The starting design was a 63-residue minibinder that laid two helices against 6,7-dimethyl-8-ribityllumazine synthase from Actinomycetota. Nothing here was measured: all structures and binding effects were computational predictions.

Target sequence: MKKPKYESLRVGIVCSRFNEFVVNALLDGAKRGLTKHGVREKNVEVFWVPGAFEIPVMARLMAVSQKYDAIVALGAVIRGETAHFEYVAGPCAEGIMQVQLETLIPIGFGVLTVENVEQAAARSRPDDTNKGFEAAEVALEMVATMRRWK

Starting design: RLSKAFQEFLERQGKNFEFLIKQFKKLLSDPNSTSKQIEDMQDLMIYFLKYFIKQAKKMLKSQ

Co-folded model of the target and the binder:
């Protein structure tokens, strides 16, 4: 199967600063995933928001801006560090899903919802199992899928 | 003569590092911890330190 050509693809990444030590590892993974598939570094823009609760509104701004072909959302919600774990993780995921449906801009979902830091570390390894890496790959695959459908 | 942005970065990363050390000590003291869990936390701590150095250099250059 011929790989889709992603050299001209514009990708926006939105990162939450809460638990930024994990999110920075996810961001590195996402960038590796994009580079692996030929996305040029100059076509990747990174934006930071205070927390996972703010990711959906930023993703919506990015999606409606017409500047990006795909978006990657990165964050880490760790139980015990977030007093409102249940109503940050769920609404973040639901809001991102709504943005995709409303705008038809694919959003790779790399927002961790874990019980502790060990689980976050396991999902942000410096290899291809990194959830940011996987989220980037999902976003690119969806761009290709949607373009073929049209 | 450190910029406000750099001072805030140092304070934030200092708190993050203290938290990571606390979590790593807890993991090492737990007899049920696996070697894989310890390796994953080591990788995260190493990545944090690399990021801290890289970002600090970048911010000091842009002053």
């Amino acid at each position: 199967m011929k790989k889709p050509k992603y050299e001209s693809l514009r990708v926006g990444i939105v990162c939450s600063r809460f638990n930024e030590f994990v999110v920075n590892a996810l961001l590195d993974g996402a960038k590796r995933g994009l580079t692996k598939h030929g996305v040029r570094e100059k076509n990747v823009e990174v934006f930071w928001v205070p927390g996972a609760f703010e990711i959906p509104v930023m993703a919506r701004l990015m999606a409606v801006s017409q500047k990006y072909d795909a978006i990657v959302a990165l964050g880490a919600v760790i139980r015990g560090e977030t007093a409102h774990f249940e109503y940050v993780a769920g609404p973040c995921a639901e809001g991102i899903m709504q943005v995709q449906l409303e705008t038809l801009i694919p959003i790779g979902f790399g927002v961790l919802t874990v019980e502790n830091v060990e689980q976050a570390a396991a999902r942000s390894r410096p290899d291809d199992t990194n959830k940011g890496f996987e989220a980037a790959e999902v976003a690119l695959e969806m761009v290709a899928t949607m373009r073929r459908w049209k | 003569r450190l910029s406000k942005a750099f001072q805030e970065f140092l304070e934030r990363q200092g708190k993050n590092f203290e938290f990571l050390i606390k979590q790593f000590k807890k993991l090492l003291s737990d007899p049920n911890s696996t070697s894989k869990q310890i390796e994953d936390m080591q990788d995260l701590m190493i990545y944090f330190l690399k990021y801290f150095i890289k970002q600090a250099k970048k911010m000091l250059k842009s002053q």

On the binder's first helix, Arg12, Gln13 and Asn16 made polar contacts with target Glu20, while Phe19 and Leu20 rested on target Phe21. On its second helix, Asp40, Met41 and Leu44 covered the target helix running from Val117 to Ala122, and Tyr47 and Tyr51 lay beside target Asn24. Each trial changed the baseline, the best binder design up to that point.

## Trial 1: Asn16→Leu and Leu44→Met

Asn16 had hydrogen-bonded to target Glu20 and touched Phe21; Leu44 had nestled among target Phe21, Val22 and Ala121. With both changes introduced, predicted binding weakened greatly. No reliable pose emerged. Leucine cannot supply asparagine's side-chain hydrogen bond, and flexible methionine may have fitted less snugly, but either change could have been responsible.

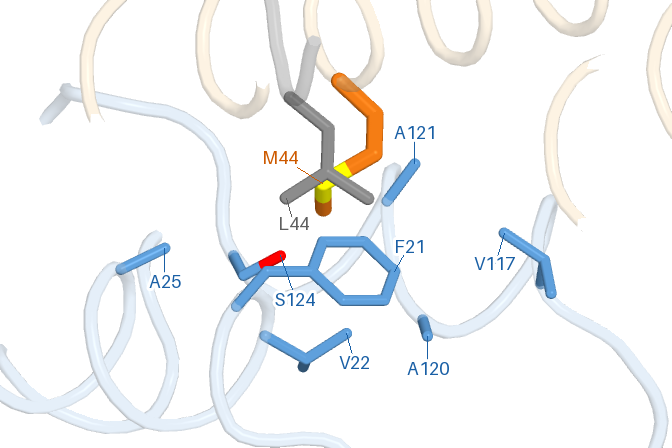
Leu44→Met near target Phe21, Val22 and Ala121, with the old side chain gray, the new one orange and target residues blue. Throughout, dashed lines are the polar contacts of just the one model drawn; only those that persist from model to model count as bonds in the text.

## Trial 2: Phe19→Asp and Leu27→Met

These first-helix positions had touched target Phe21, Glu81 and Val117 (from Phe19) and Glu118 (from Leu27). The variant's predicted engagement with the target faded sharply, and its placement became uncertain. Aspartate plausibly suited the site poorly, bringing negative charge near Glu81 and leaving nonpolar surface uncovered, though methionine may have contributed.

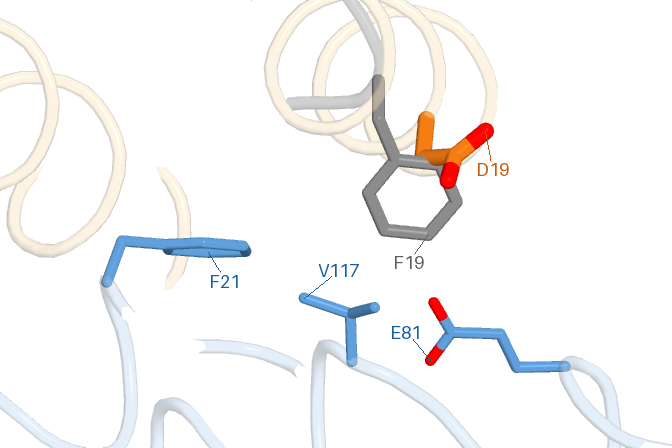
Phe19→Asp beside target Phe21, Glu81 and Val117.

## Trial 3: Asn16→Tyr and Asp40→Thr

Asn16 had bonded to target Glu20, while Asp40 had lain against target Ala121 and Ala122 and formed a salt bridge with Arg125. Next to the baseline, this variant was predicted to bind far worse. It had no dependable pose. Tyrosine may have been too bulky, and short, branched threonine may have lost the link to Arg125.

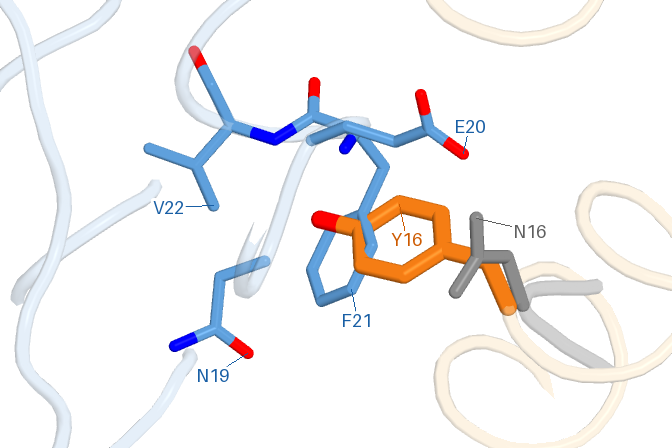
Asn16→Tyr near target Glu20 and Phe21, overlaid on the baseline's pose.

## Trial 4: Arg1→Met and Lys54→Arg

Neither Arg1, at the binder's tip, nor Lys54, on its second helix, had kept steady contact with the target. The predicted outcome was essentially no change in affinity. The replacements also stayed clear, which probably explained the indifference. The starting design remained the baseline.

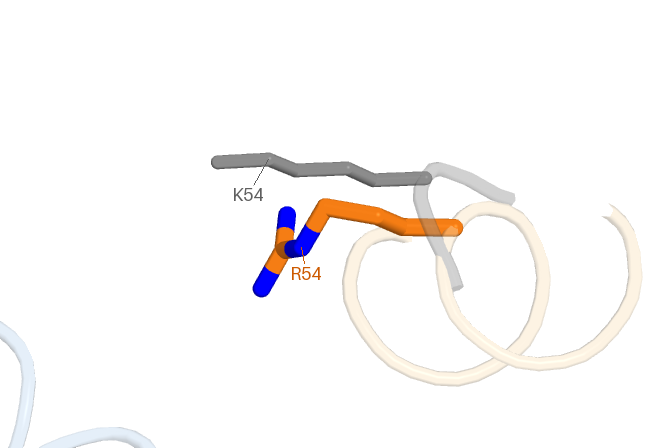
Lys54→Arg, with no target residue close enough to draw.

## Trial 5: Tyr47→His and Phe48→Gln

Tyr47 had spread across target Asn24, Ala25 and Asp28, hydrogen-bonding to the Asn24 backbone; Phe48 had only grazed target Phe21. Against the target, this form was predicted to perform far worse than the baseline. No convincing pose remained. Two smaller, more polar side chains may have weakened packing against the target or within the binder.

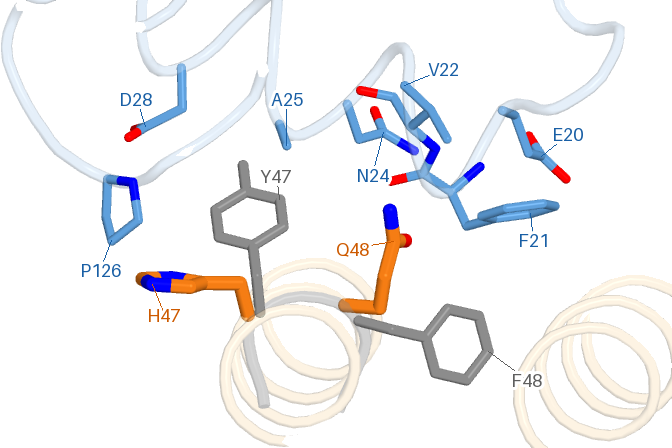
Tyr47→His and Phe48→Gln near target Phe21, Asn24, Ala25 and Asp28, overlaid on the baseline's pose.

## Trial 6: Leu20→Ser and Met41→Val

Leu20 had leaned on target Phe21, and Met41 had stretched across target Val117 and Glu118. Set against the baseline, the variant was a much weaker predicted binder, with no trustworthy placement. Both replacements were shorter and could have left gaps in the nonpolar middle of the interface.

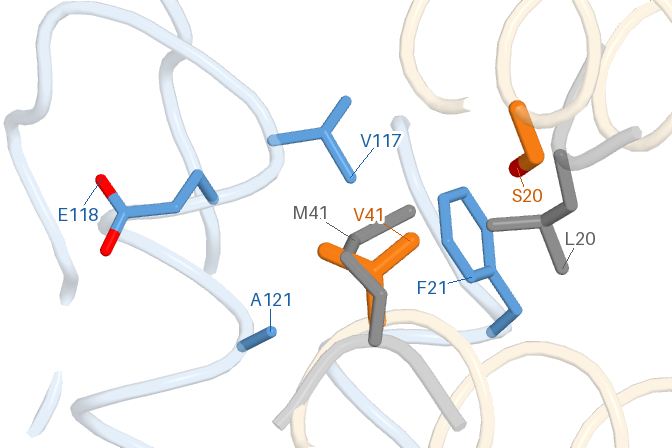
Leu20→Ser and Met41→Val around target Phe21, Val117 and Glu118.

## Trial 7: Leu20→Gln and Tyr47→Val

Leu20 had covered part of target Phe21, and Tyr47 the surface around target Ala25. When both were replaced, modelled binding weakened greatly and the pose became unreliable. Glutamine brought a polar amide to a greasy contact, and valine lacked a ring's breadth; either could have explained the loss.

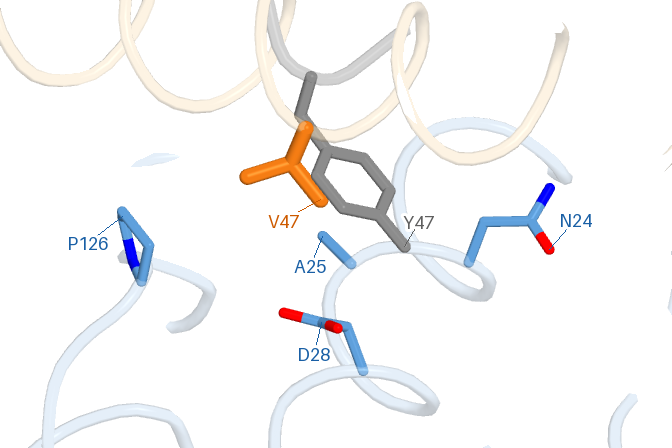
Tyr47→Val facing target Asn24, Ala25 and Asp28.

## Trial 8: Arg12→Phe and Lys36→Glu

Arg12 had formed a salt bridge with target Glu20, whereas Lys36 had sat near the like charge of target Arg125. The variant's computed engagement faded sharply, leaving no clear pose. Glutamate should have eased the repulsion, so the lost salt bridge seemed the likelier cause, although neither change was tried alone.

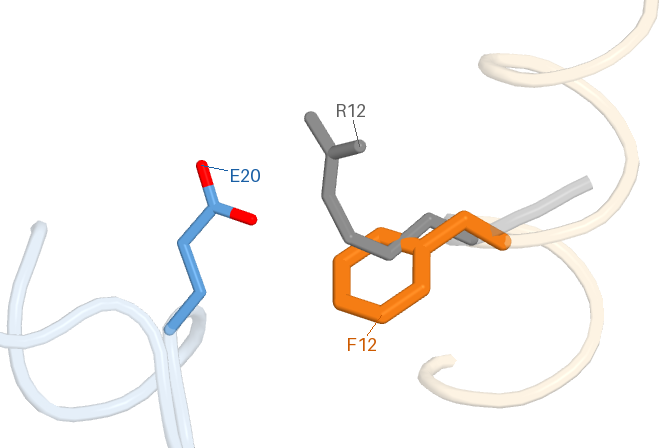
Arg12→Phe beside target Glu20.

## Trial 9: Phe19→Tyr and Tyr47→Phe

One ring gained a hydroxyl and another lost one. Phe19 had contacted target Phe21, Glu81 and Val117; Tyr47 had covered target Asn24, Ala25 and Asp28 and bonded to the Asn24 backbone. Next to the baseline, this variant was predicted to bind far better, and both changes were carried forward.

Tyr19 still touched Phe21 and now hydrogen-bonded to Glu81. Phe47 kept the same packing partners without the backbone bond, suggesting that the ring mattered more than its hydroxyl. The gain could not be assigned to either change alone.

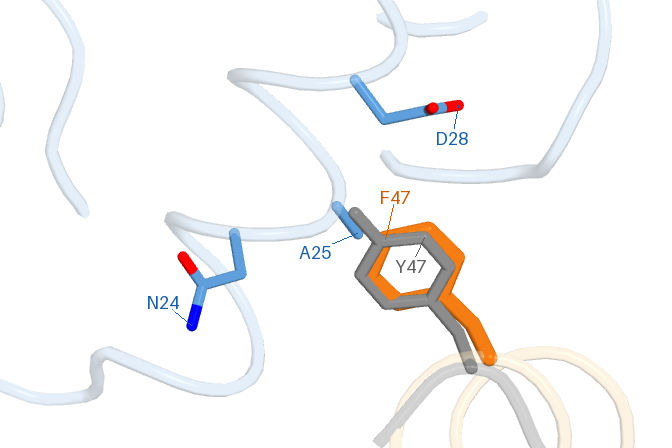
Tyr47→Phe against target Asn24, Ala25 and Asp28.

## Trial 10: Glu39→Lys and Asp40→Asn

Glu39 had only brushed target Arg125, while Asp40 had paired with it and rested on target Ala121 and Ala122. The predicted outcome was a gain of affinity, and this variant became the baseline.

Lys39 remained peripheral. Asn40 kept the alanine contacts and hydrogen-bonded to both target Glu118 and Arg125. Binder Gln37 also reached Glu118, and binder Lys36 no longer crowded Arg125, though binder Met41 lost touch with Ala121. An amide both donates and accepts hydrogen bonds, which plausibly suited a spot between opposite charges, but Lys39 may have shared the credit.

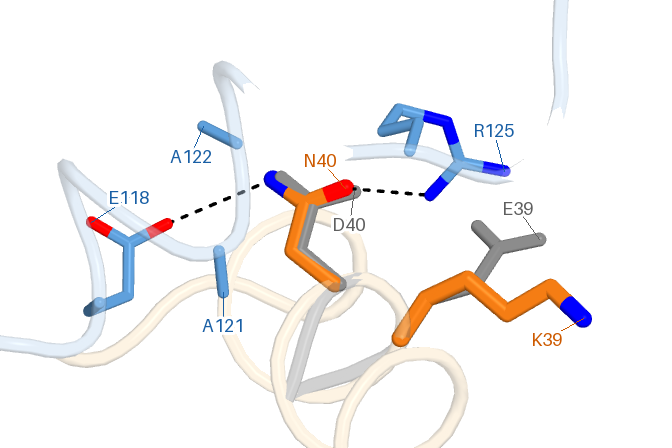
Glu39→Lys and Asp40→Asn near target Glu118, Ala121, Ala122 and Arg125.

## Trial 11: Asn40→Asp and Phe48→Asn

Asn40 had linked target Glu118 and Arg125, and Phe48 had by now settled against target Phe21. This form was predicted to perform worse than the baseline and was dropped.

Asp40 regained its salt bridge with Arg125 but made no bond to Glu118. Asn48 touched Phe21 and hydrogen-bonded to its backbone. Elsewhere in the binder, Asp43 lost a salt bridge with Arg125, Gln37 left Glu118, and Lys36 again approached Arg125. These shifts may have outweighed a renewed bond from binder Tyr19 to target Glu81.

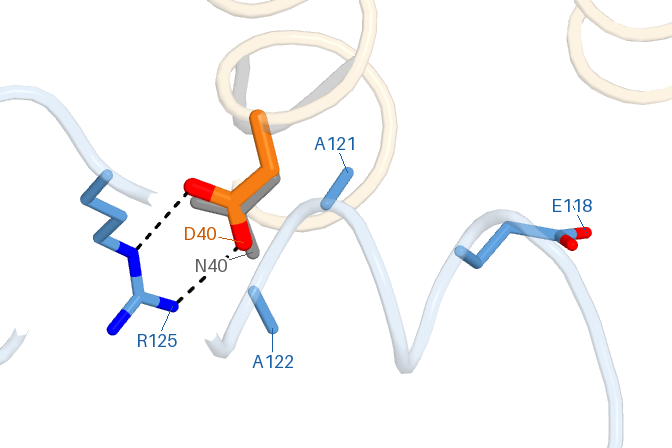
Asn40→Asp among target Glu118, Ala121, Ala122 and Arg125.

## Trial 12: Asn32→Arg and Phe48→Asn

Asn32, in the binder's loop, had made no lasting target contact; Phe48 had rested on target Phe21. Set against the baseline, the variant was a roughly equivalent predicted binder and was not kept. Arg32 stayed away from the target, while Asn48 again touched Phe21 and bonded to its backbone, perhaps compensating for the missing ring.

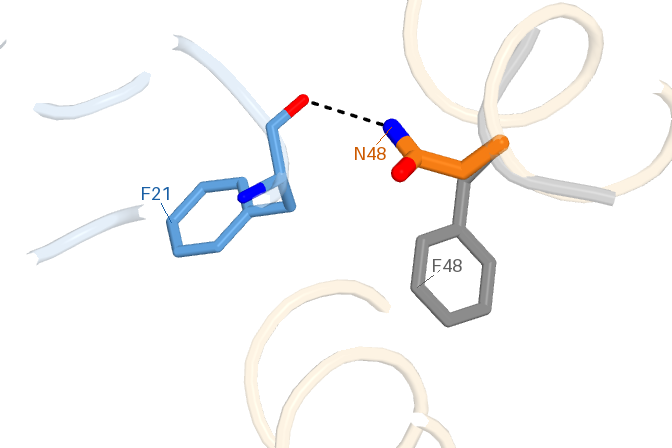
Phe48→Asn beside target Phe21.

## Trial 13: Asn40→Asp and Tyr51→His

Asn40 had bonded to target Glu118 and Arg125, and Tyr51 had lain against target Asn24. With these changes, predicted binding stayed about the same, so the baseline stood. His51 preserved the Asn24 contact, and Asp40 again paired with Arg125.

Both changes from trial 11 had thus been tolerated with other partners. That loss may have required their combination, and asparagine's advantage at position 40 remained uncertain.

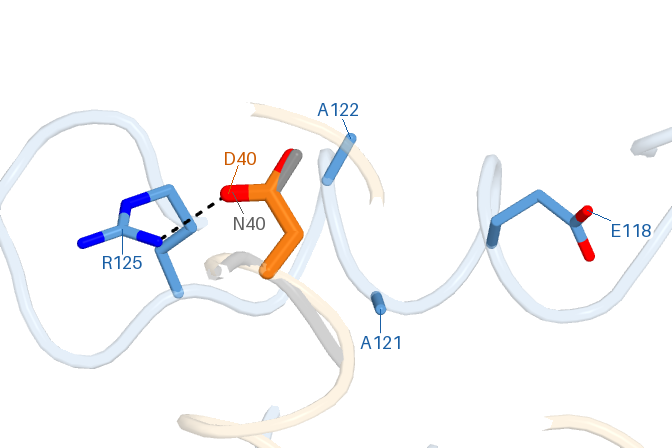
Asn40→Asp near target Glu118, Ala121, Ala122 and Arg125.

## Trial 14: Arg12→Pro and Met41→Gln

Arg12 had paired with target Glu20, and Met41 had covered target Val117 and Glu118. The variant's predicted engagement faded steeply, and no credible pose was found. Proline removed the charge and may have disrupted the first helix, while glutamine was probably a poorer partner for Val117.

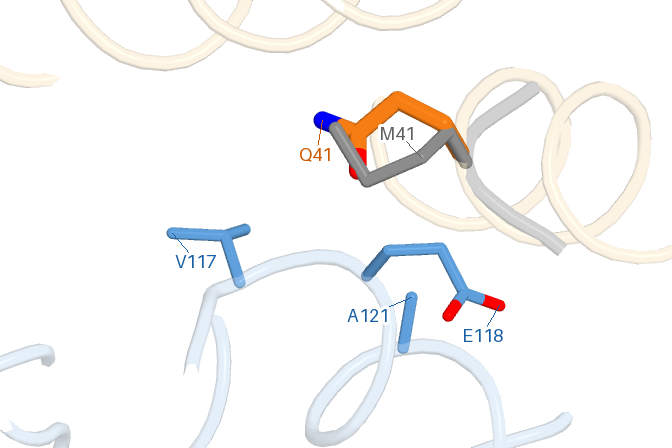
Met41→Gln near target Val117, Glu118 and Ala121, overlaid on the baseline's pose.

## Trial 15: Ser29→Lys and Ser33→Ala

Neither Ser29, on the binder's first helix, nor Ser33, in its loop, had consistently touched the target. The variant was predicted to bind about as well as the baseline and was not adopted. Both new side chains also stayed off the interface, presumably leaving it undisturbed.

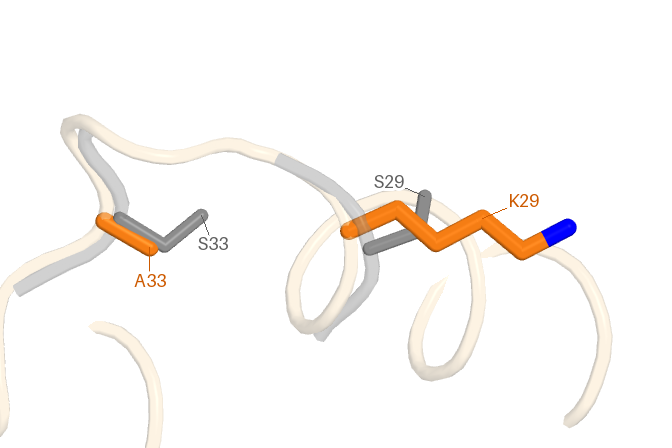
Ser29→Lys and Ser33→Ala, with no target residue near enough to draw.

## Trial 16: Gln23→Asp and Leu44→Pro

Gln23 had touched target Val117, and Leu44 had filled the space among target Phe21, Val22 and Ala121. The predicted outcome was a large loss of affinity, without a dependable pose. Proline, lacking a backbone amide hydrogen, may have distorted the second helix, and aspartate would have put charge beside nonpolar Val117.

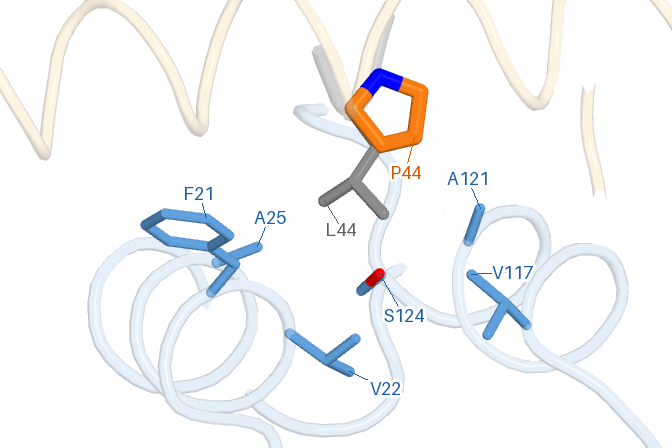
Leu44→Pro among target Phe21, Val22 and Ala121.

## The design carried forward

The best design came from trial 10 and carried Phe19→Tyr, Glu39→Lys, Asp40→Asn and Tyr47→Phe. Its interface was confidently modelled, and its predicted binding far exceeded the starting design's.

Final design: RLSKAFQEFLERQGKNFEYLIKQFKKLLSDPNSTSKQIKNMQDLMIFFLKYFIKQAKKMLKSQ

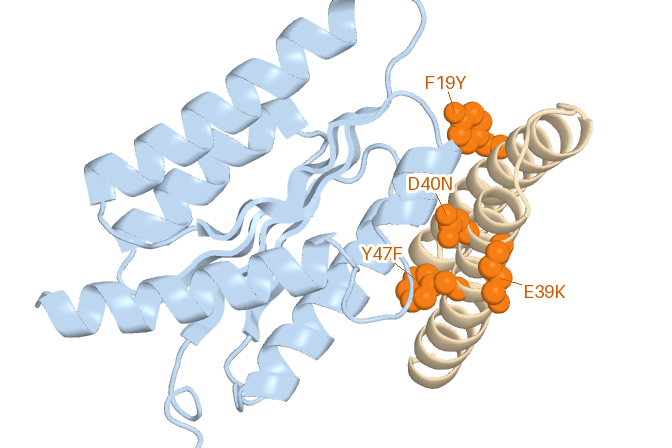
The whole final complex, with the target pale blue, the binder pale orange and side chains differing from the start as orange spheres.

## What the target wanted

The predictions favored a nonpolar center, with binder Leu20, Met41 and Leu44 covering target Phe21, Val22, Val117 and Ala121. Large aromatic rings flanked it, with Tyr19 and Phe47 the best pair tried. Tyr19 packed against target Phe21 and Val117 in the final model, but its bond to Glu81 was absent there, so that bond was a doubtful anchor.

At the edges, the predictions favored matched polar groups: binder Arg12, Gln13 and Asn16 around target Glu20, and binder Asp43 opposite target Arg125. Position 40 accepted asparagine or aspartate, with asparagine also reaching target Glu118. Binder positions 48 and 51 allowed some latitude, and the changes tried at 1, 29, 32, 33 and 54 mattered little.

Because changes came in pairs, the warnings were inferences. The predictions argued against shortening the central side chains or making them polar, shrinking the rings at 19 and 47, removing the partners of target Glu20, and putting proline into either helix.